# Fitting a minibinder to a proline-rich lipoprotein surface

An arginine sits on a strand of the target, near one loop rich in proline and glutamine and another carrying a leucine. This site belongs to an ABC-type transport auxiliary lipoprotein component domain-containing protein from Acetobacteraceae.

Target sequence: MISCLPVFLSRRMATCRAVGGLIVSASLLAACSSAPVKFYTLGASAIATGATSPSGSVSPVTDSTTVIEVEHARIPDYLDGQDILVRDGHEIERSSLGRWASRLSVGATDLVTARLAQKWPDRFVTDQPQPQPPTWRLAINISRLDVSRNGAAALNADWSIIPQDLHQPIQRNRTHIETTGSGAGSNNHVAETTESLLDQLSDKIAASWPHATLPTTHATHHRAGGANPPA

Starting binder, 79 residues: SELEEEIRAFFRFVEEVIEKYKDEYPEFLARWQKELDKLRKELPDFPEEEYRELMARFLYYFMYGFERYREMKEREAQQ

Here is the predicted structure of the unmutated complex.
Amino acid sequence: MISCLPVFLSRRMATCRAVGGLIVSASLLAACSSAPVKFYTLGASAIATGATSPSGSVSPVTDSTTVIEVEHARIPDYLDGQDILVRDGHEIERSSLGRWASRLSVGATDLVTARLAQKWPDRFVTDQPQPQPPTWRLAINISRLDVSRNGAAALNADWSIIPQDLHQPIQRNRTHIETTGSGAGSNNHVAETTESLLDQLSDKIAASWPHATLPTTHATHHRAGGANPPA
Amino acid sequence: SELEEEIRAFFRFVEEVIEKYKDEYPEFLARWQKELDKLRKELPDFPEEEYRELMARFLYYFMYGFERYREMKEREAQQ
């Protein structure tokens, strides 16, 4: 009679241990889930600061509006994807948990277009094709865009400002932009730094833009017949 | 001369592209026909050594824009 009770308790204890083992094993399998991949965009800083045109305004596009078409930016092929790449000396490291929301060339083109549109509210700056010929076409080639692990970054670019008006020359410019970083390994810091380089590029493109060639200033460049500049 | 043949070939090529697609992309190509007509009219006002560069610039400006415009319209038609 007494020896039967210990056997029942031992069986119950063995059953509890077997069930406990399965629960622990299932918990370990769930813990092997990977962290979600995060997607990063360019332009978040402008949204956060409110450094844009007044909300709710409507600006009509007319036949006299200067239209600037921004061509799809060229970047080095190894950068032109969704992988966030960081330079560590002679190495290029790929982020395991961060991606660009779109190909980097698409994000860069969109950002430069948005920045130029912001600088020139009286013009129509677009990266979308239009049925009318644009007044200007902007071609951008980024030959270097590096963000180092320590936060230092560099951009090399050249651009062509291509007028529709054949009497105006194509203007070609180049620049080198550097930043000195205080360090950071986060994907958000890489995105902010990349955005800063492209913002500075946009500033230099705008500063290089020819003044005398804009249709909005046509009256100031109108010549009376026979009036030529002195030699 | 070789330049005169190049000029005729350039205008023929662009006009053939316009005529081929005119019914599909009437607004785009009507505007670009005006730009081609303007180029034909203005080209003799330039030094002949610039003709090849000006024709190449026009061709790039037209073909890039047309390719992008067609891609956009094709995406819209798939909606």
């Amino acid at each position: 009679m007494i020896s039967c009770l210990p056997v029942f308790l031992s069986r119950r204890m063995a059953t509890c241990r077997a069930v406990g083992g399965l629960i622990v094993s299932a918990s370990l399998l769930a813990a092997c889930s990977s962290a979600p991949v995060k997607f990063y965009t360019l332009g978040a800083s402008a949204i956060a600061t409110g450094a844009t045109s007044p909300s709710g305004s409507v600006s009509p596009v007319t036949d006299s509006t200067t239209v600037i078409e921004v061509e799809h930016a060229r970047i080095p092929d190894y950068l032109d994807g969704q992988d966030i790449l960081v330079r560590d000396g002679h190495e290029i490291e790929r982020s395991s948990l961060g991606r660009w929301a779109s190909r980097l060339s698409v994000g860069a083109t969109d950002l430069v277009t948005a920045r130029l549109a912001q600088k020139w509210p009286d013009r129509f700056v677009t990266d979308q094709p239009q049925p009318q010929p644009p007044t200007w076409r902007l071609a951008i080639n980024i030959s270097r865009l590096d963000v180092s692990r320590n936060g230092a970054a560099a951009l090399n670019a050249d651009w062509s400002i291509i007028p529709q008006d054949l009497h105006q020359p194509i203007q070609r410019n180049r620049t080198h932009i550097e930043t000195t970083g205080s360090g950071a390994g986060s994907n958000n810091h890489v995105a902010e730094t990349t955005e800063s380089l492209l913002d500075q590029l946009s500033d230099k493109i705008a500063a290089s833009w020819p003044h005398a060639t804009l249709p909005t200033t046509h009256a100031t460049h109108h010549r009376a017949g026979g009036a030529n500049p002195p030699a | 001369s070789e330049l005169e043949e190049e000029i005729r070939a350039f205008f023929r090529f662009v006009e053939e592209v316009i005529e081929k697609y005119k019914d599909e992309y009437p607004e785009f190509l009507a505007r670009w026909q005006k730009e081609l007509d303007k180029l034909r009219k203005e080209l003799p006002d330039f030094p002949e050594e610039e003709y090849r560069e000006l024709m190449a610039r026009f061709l790039y400006y037209f073909m890039y824009g047309f390719e992008r415009y067609r891609e956009m319209k094709e995406r819209e038609a798939q909606q």

That arginine, Arg137, meets the binder's helix 3, while helix 2 lies along target Pro131 to Pro133. Each trial is compared with the reference, the best design so far. All structures and outcomes here are computed rather than measured.

## Arg31Met + Arg68Ile

Two binder arginines become hydrophobic: Arg31 on helix 2, which touches target Gln132 and Pro133, and Arg68 on helix 3, which touches Pro129. In the prediction, the pair seems very unfavorable to binding. No reliable pose emerges, and either change could be responsible.

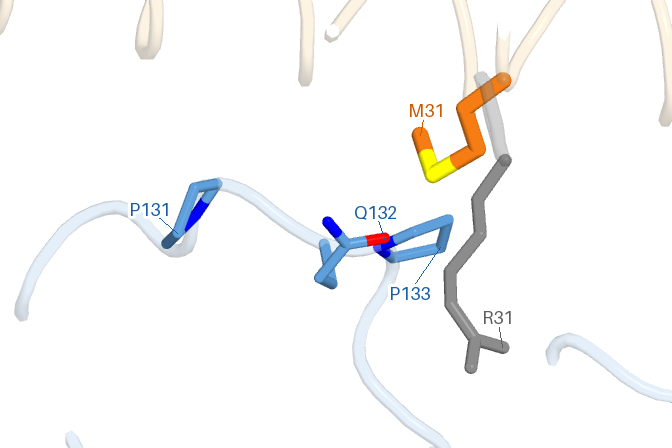
Arg31Met, with the old side chain gray, the new one orange, and target Pro131, Gln132 and Pro133 blue. Throughout, dashed lines are the polar contacts of just the one model drawn; the description keeps to bonds found in a majority of the models.

## Arg68Tyr

Binder Arg68, against target Pro129, now changes alone to tyrosine. Predicted affinity drops sharply. There is no dependable pose to inspect, but a flexible, positive side chain may suit the nearby acidic target residues Glu69 and Asp127.

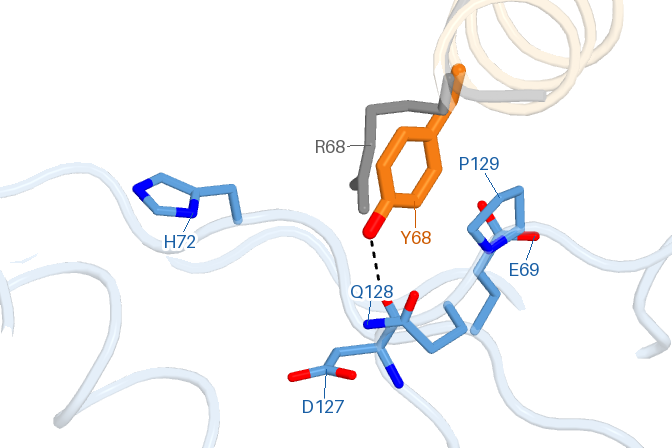
Arg68Tyr beside target Glu69, Asp127 and Pro129.

## Glu27Leu + Tyr61Trp

Binder Glu27, on helix 2, touches target Pro131. Tyr61, on helix 3, lies against target Pro134, Arg137, Ile162 and Gln164, hydrogen-bonding to the Pro134 and Arg137 backbones. The computed result is a large loss of binding. The complex is too uncertain to interpret, though tryptophan may be too bulky here.

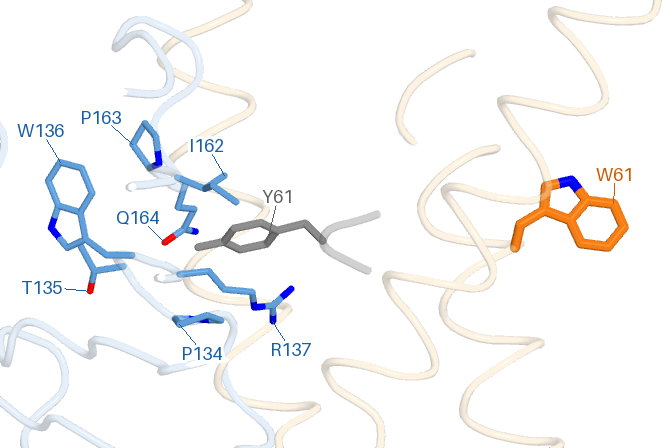
Tyr61Trp laid onto the reference pose, near target Pro134, Arg137 and Ile162.

## Arg31Tyr

Tyrosine replaces binder Arg31, next to target Gln132 and Pro133. The modelled binder probably holds the target far less tightly. It finds no convincing placement, perhaps because a rigid ring adapts poorly to this stiff, proline-rich loop.

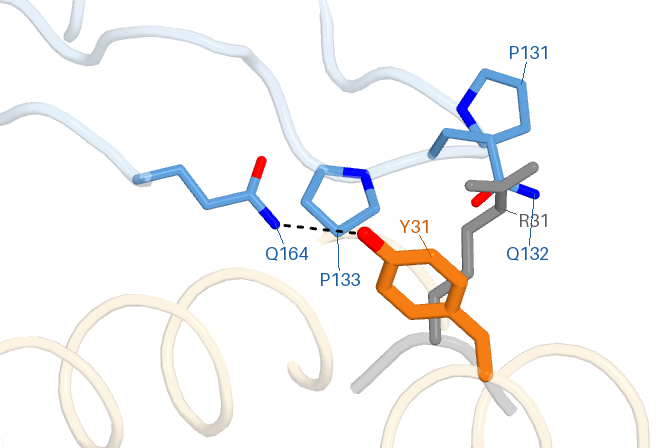
Arg31Tyr beside target Pro131, Gln132, Pro133 and Gln164.

## Tyr61Gln

Binder Tyr61 trades its ring, set among target Pro134, Arg137, Ile162 and Gln164, for a slimmer amide. This variant is predicted to be much the stronger binder and becomes the reference.

Gln61 keeps the backbone hydrogen bond to target Arg137, touches Ile162 and hydrogen-bonds to Gln164. Binder Arg57 also gains a bond to the target's Pro163 backbone. Glutamine can both donate and accept hydrogen bonds, and its smaller size may let helix 3 settle more comfortably.

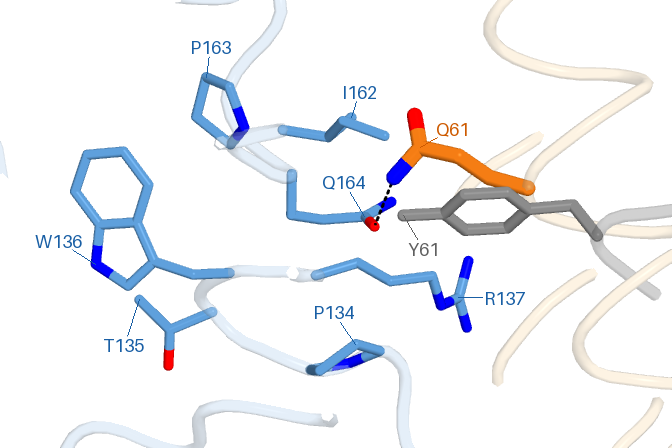
Tyr61Gln among target Pro134, Arg137, Ile162 and Gln164.

## Phe28Lys + Tyr64Arg

Binder Phe28, on helix 2, rests on target Pro131. Tyr64, on helix 3, touches target Glu71 and Arg137 and hydrogen-bonds to the His72 backbone. Making both positive appears highly unfavorable to predicted binding. No trustworthy pose results. Aromatic rings stack well on proline, so losing Phe28 is one plausible cause.

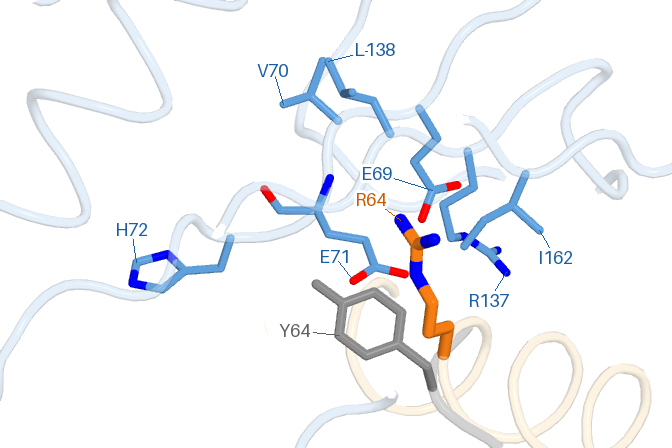
Tyr64Arg laid onto the reference pose, near target Glu71, His72 and Arg137.

## Glu53Gln + Tyr64Trp

On helix 3, Glu53, which touches target Arg223, loses its charge, while Tyr64, against target Glu71 and Arg137, gets a larger ring. Predicted affinity goes down. Gln53 has no lasting contact, and Trp64 keeps the packing without the His72 bond. Binder Gln61 also loses its backbone bond to Arg137. Any of these losses could contribute.

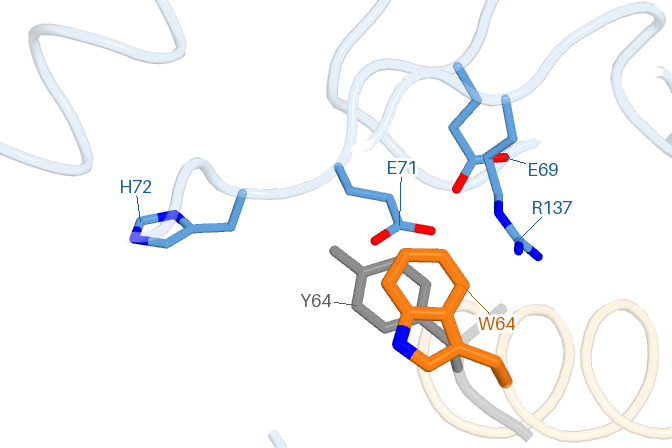
Tyr64Trp beside target Glu69, Glu71, His72 and Arg137.

## Tyr64Lys

Lysine replaces binder Tyr64 beside target Glu71, His72 and Arg137. Computed binding comes out about level with the reference, which stays. Lys64 only grazes Glu71, but binder Arg68 gains a salt bridge to target Glu69 and a hydrogen bond to the Asp127 backbone, possibly offsetting the missing ring.

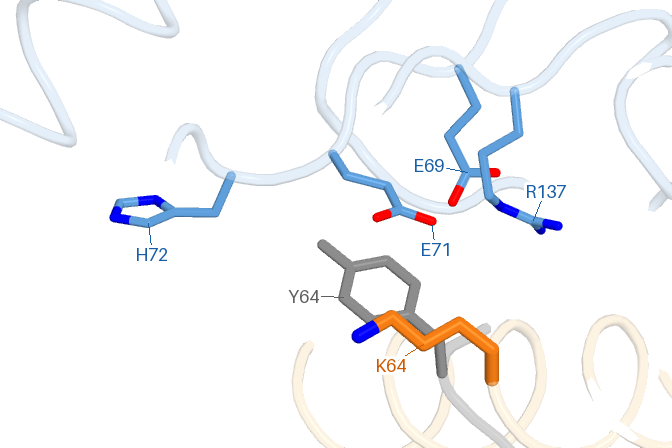
Tyr64Lys beside target Glu69, Glu71, His72 and Arg137.

## Tyr60Trp + Arg68Ile

On helix 3, Tyr60 hydrogen-bonds to target Glu71 and touches Pro229 and Pro230, while binder Arg68 meets target Pro129. Replacing both is expected to loosen binding greatly. The pose is unresolved, but the outcome echoes the earlier trials that remove Arg68.

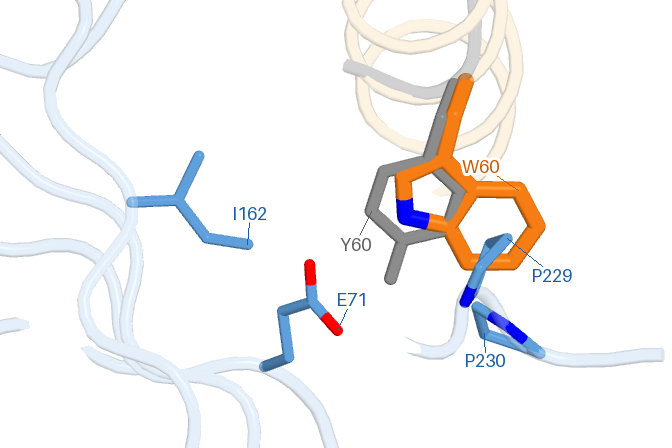
Tyr60Trp laid onto the reference pose, near target Glu71, Pro229 and Pro230.

## Arg31Ser + Leu54Val

Two binder side chains shrink: Arg31, against target Gln132 and Pro133, and Leu54 on helix 3, against target Leu166 and His221. The variant is the stronger binder in the prediction, and both changes join Gln61 in the reference.

Ser31 still touches Gln132, Val54 still touches Leu166, and binder Phe58 now reaches Leu166 too. Less bulk may allow closer hydrophobic packing around this leucine, though neither change can be credited alone.

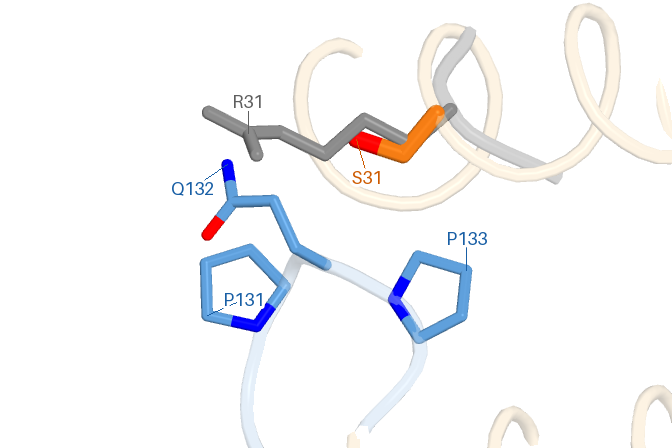
Arg31Ser beside target Pro131, Gln132 and Pro133.

## Phe28Asp + Tyr64Trp

Binder Phe28, on target Pro131, becomes acidic, and binder Tyr64, on target Glu71 and Arg137, grows. The combination looks strongly unfavorable to modelled binding. Both new residues keep those neighbors, but binder Gln61 loses its hydrogen bonds to Arg137. Aspartate probably covers proline poorly, and Trp64 may share the blame.

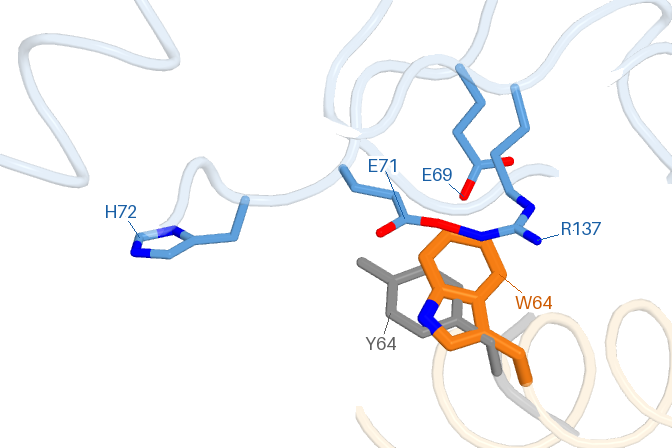
Tyr64Trp near target Glu69, Glu71, His72 and Arg137.

## Glu35Gln

Glu35, on helix 2, touches target Pro133 and hydrogen-bonds to Gln164. With glutamine there, predicted affinity stays about the same, and the reference keeps Glu35. Gln35 retains the proline contact without the hydrogen bond, suggesting that neither the bond nor the charge is essential.

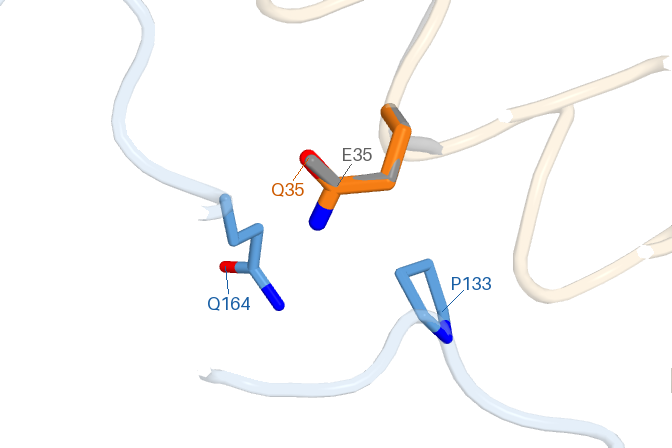
Glu35Gln near target Pro133 and Gln164, with the reference binder laid onto the new pose.

## Glu15Asp + Gln61Trp

Glu15, on helix 1, has no persistent target contact, whereas binder Gln61 hydrogen-bonds to target Arg137. Changing both gives a loss in computed binding. Asp15 remains out of contact. Trp61 packs broadly, including on target Trp136 and Ile162, but binder Phe58 leaves Leu166 and binder Arg57 loses its bond to Asp165. The large ring may gain contacts at its neighbors' expense.

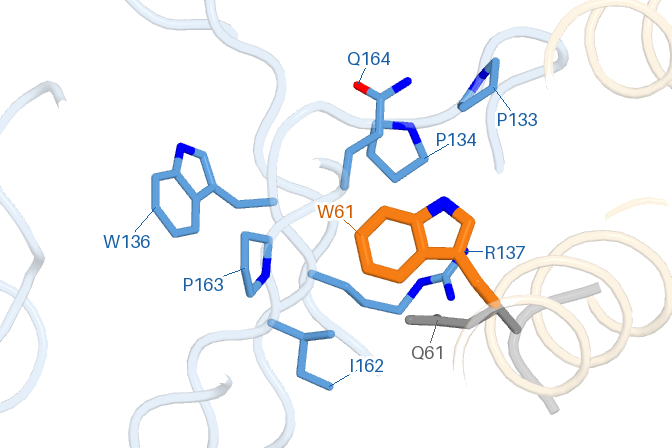
Gln61Trp among target Pro134, Trp136, Arg137 and Ile162.

## Gln61Lys + Tyr69Phe

Binder Gln61, bonded to target Arg137, turns positive, and Tyr69 on helix 3, lying along target Pro129 to Pro131, loses its hydroxyl. The modelled binder probably binds less tightly. Phe69 preserves the packing. Lys61 bonds to the target backbone at Pro163 and Gln164, while binder Arg57 loses its bonds to Pro163 and Asp165. The two positive side chains may compete for this loop.

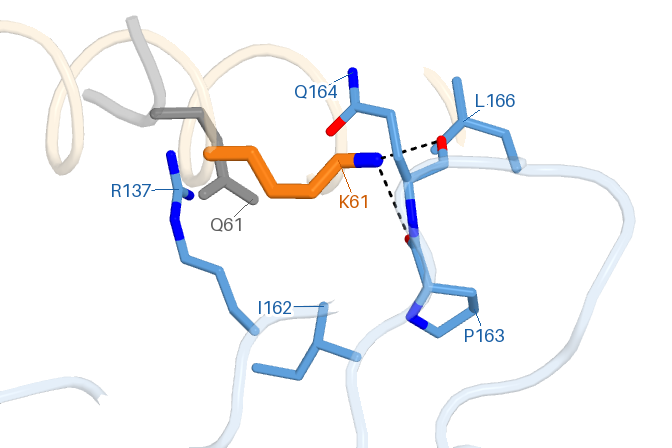
Gln61Lys beside target Arg137, Ile162, Pro163 and Gln164.

## Arg57Phe

Arg57, on helix 3, hydrogen-bonds to the target backbone at Pro163, Asp165 and Gln168 and leans on Leu166 and Ile170. The phenylalanine variant is predicted to be by far the weaker binder. Phe57 touches target Ile162, Leu166 and Ile170, but the pose shifts and binder Phe58 loses Leu166. Hydrophobic contact apparently cannot replace arginine's hydrogen bonds.

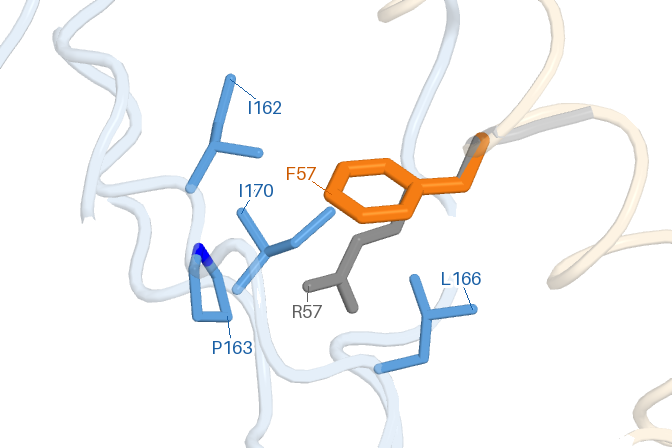
Arg57Phe near target Ile162, Leu166 and Ile170, with the reference binder laid onto the new pose.

## Arg31Ser + Leu54Val + Tyr61Gln

The best design in the series carries these three changes, and its predicted binding ranks far above that of the starting design.

Final sequence: SELEEEIRAFFRFVEEVIEKYKDEYPEFLASWQKELDKLRKELPDFPEEEYREVMARFLYQFMYGFERYREMKEREAQQ

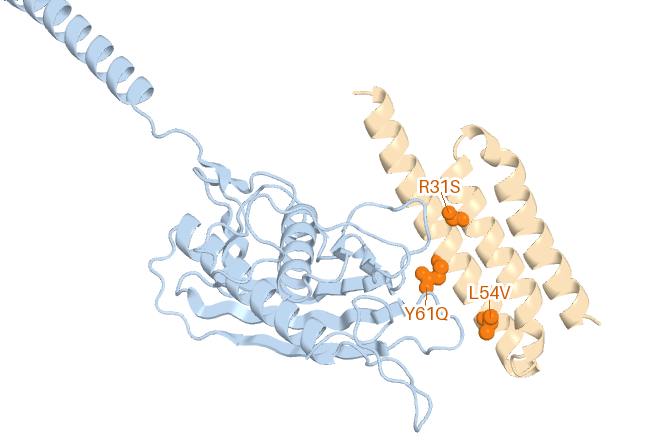
The final complex, with the target pale blue, the binder pale orange, and Arg31Ser, Leu54Val and Tyr61Gln as orange spheres.

## What this target wants

The predictions favor two polar anchors on the binder's helix 3: arginine at 57, bonding to the target backbone from Pro163 to Gln168, and glutamine at 61, bonding to target Arg137. Nearby, the binder's hydrophobic Phe46, Val54 and Phe58 gather around target Leu166.

Along the target's Pro129 to Pro133 loop, the favored designs keep aromatic Phe28, Trp32 and Tyr69, together with Arg68. Small side chains at binder positions 31 and 54 are favored as a pair, while 35 tolerates glutamine and 64 tolerates lysine.

The clearest choices to avoid are tyrosine at 31, 61 or 68 and phenylalanine at 57. A charge at 28, tryptophan at 61 or 64, and lysine at 61 also look unfavorable in the predictions, though that evidence comes only from paired changes.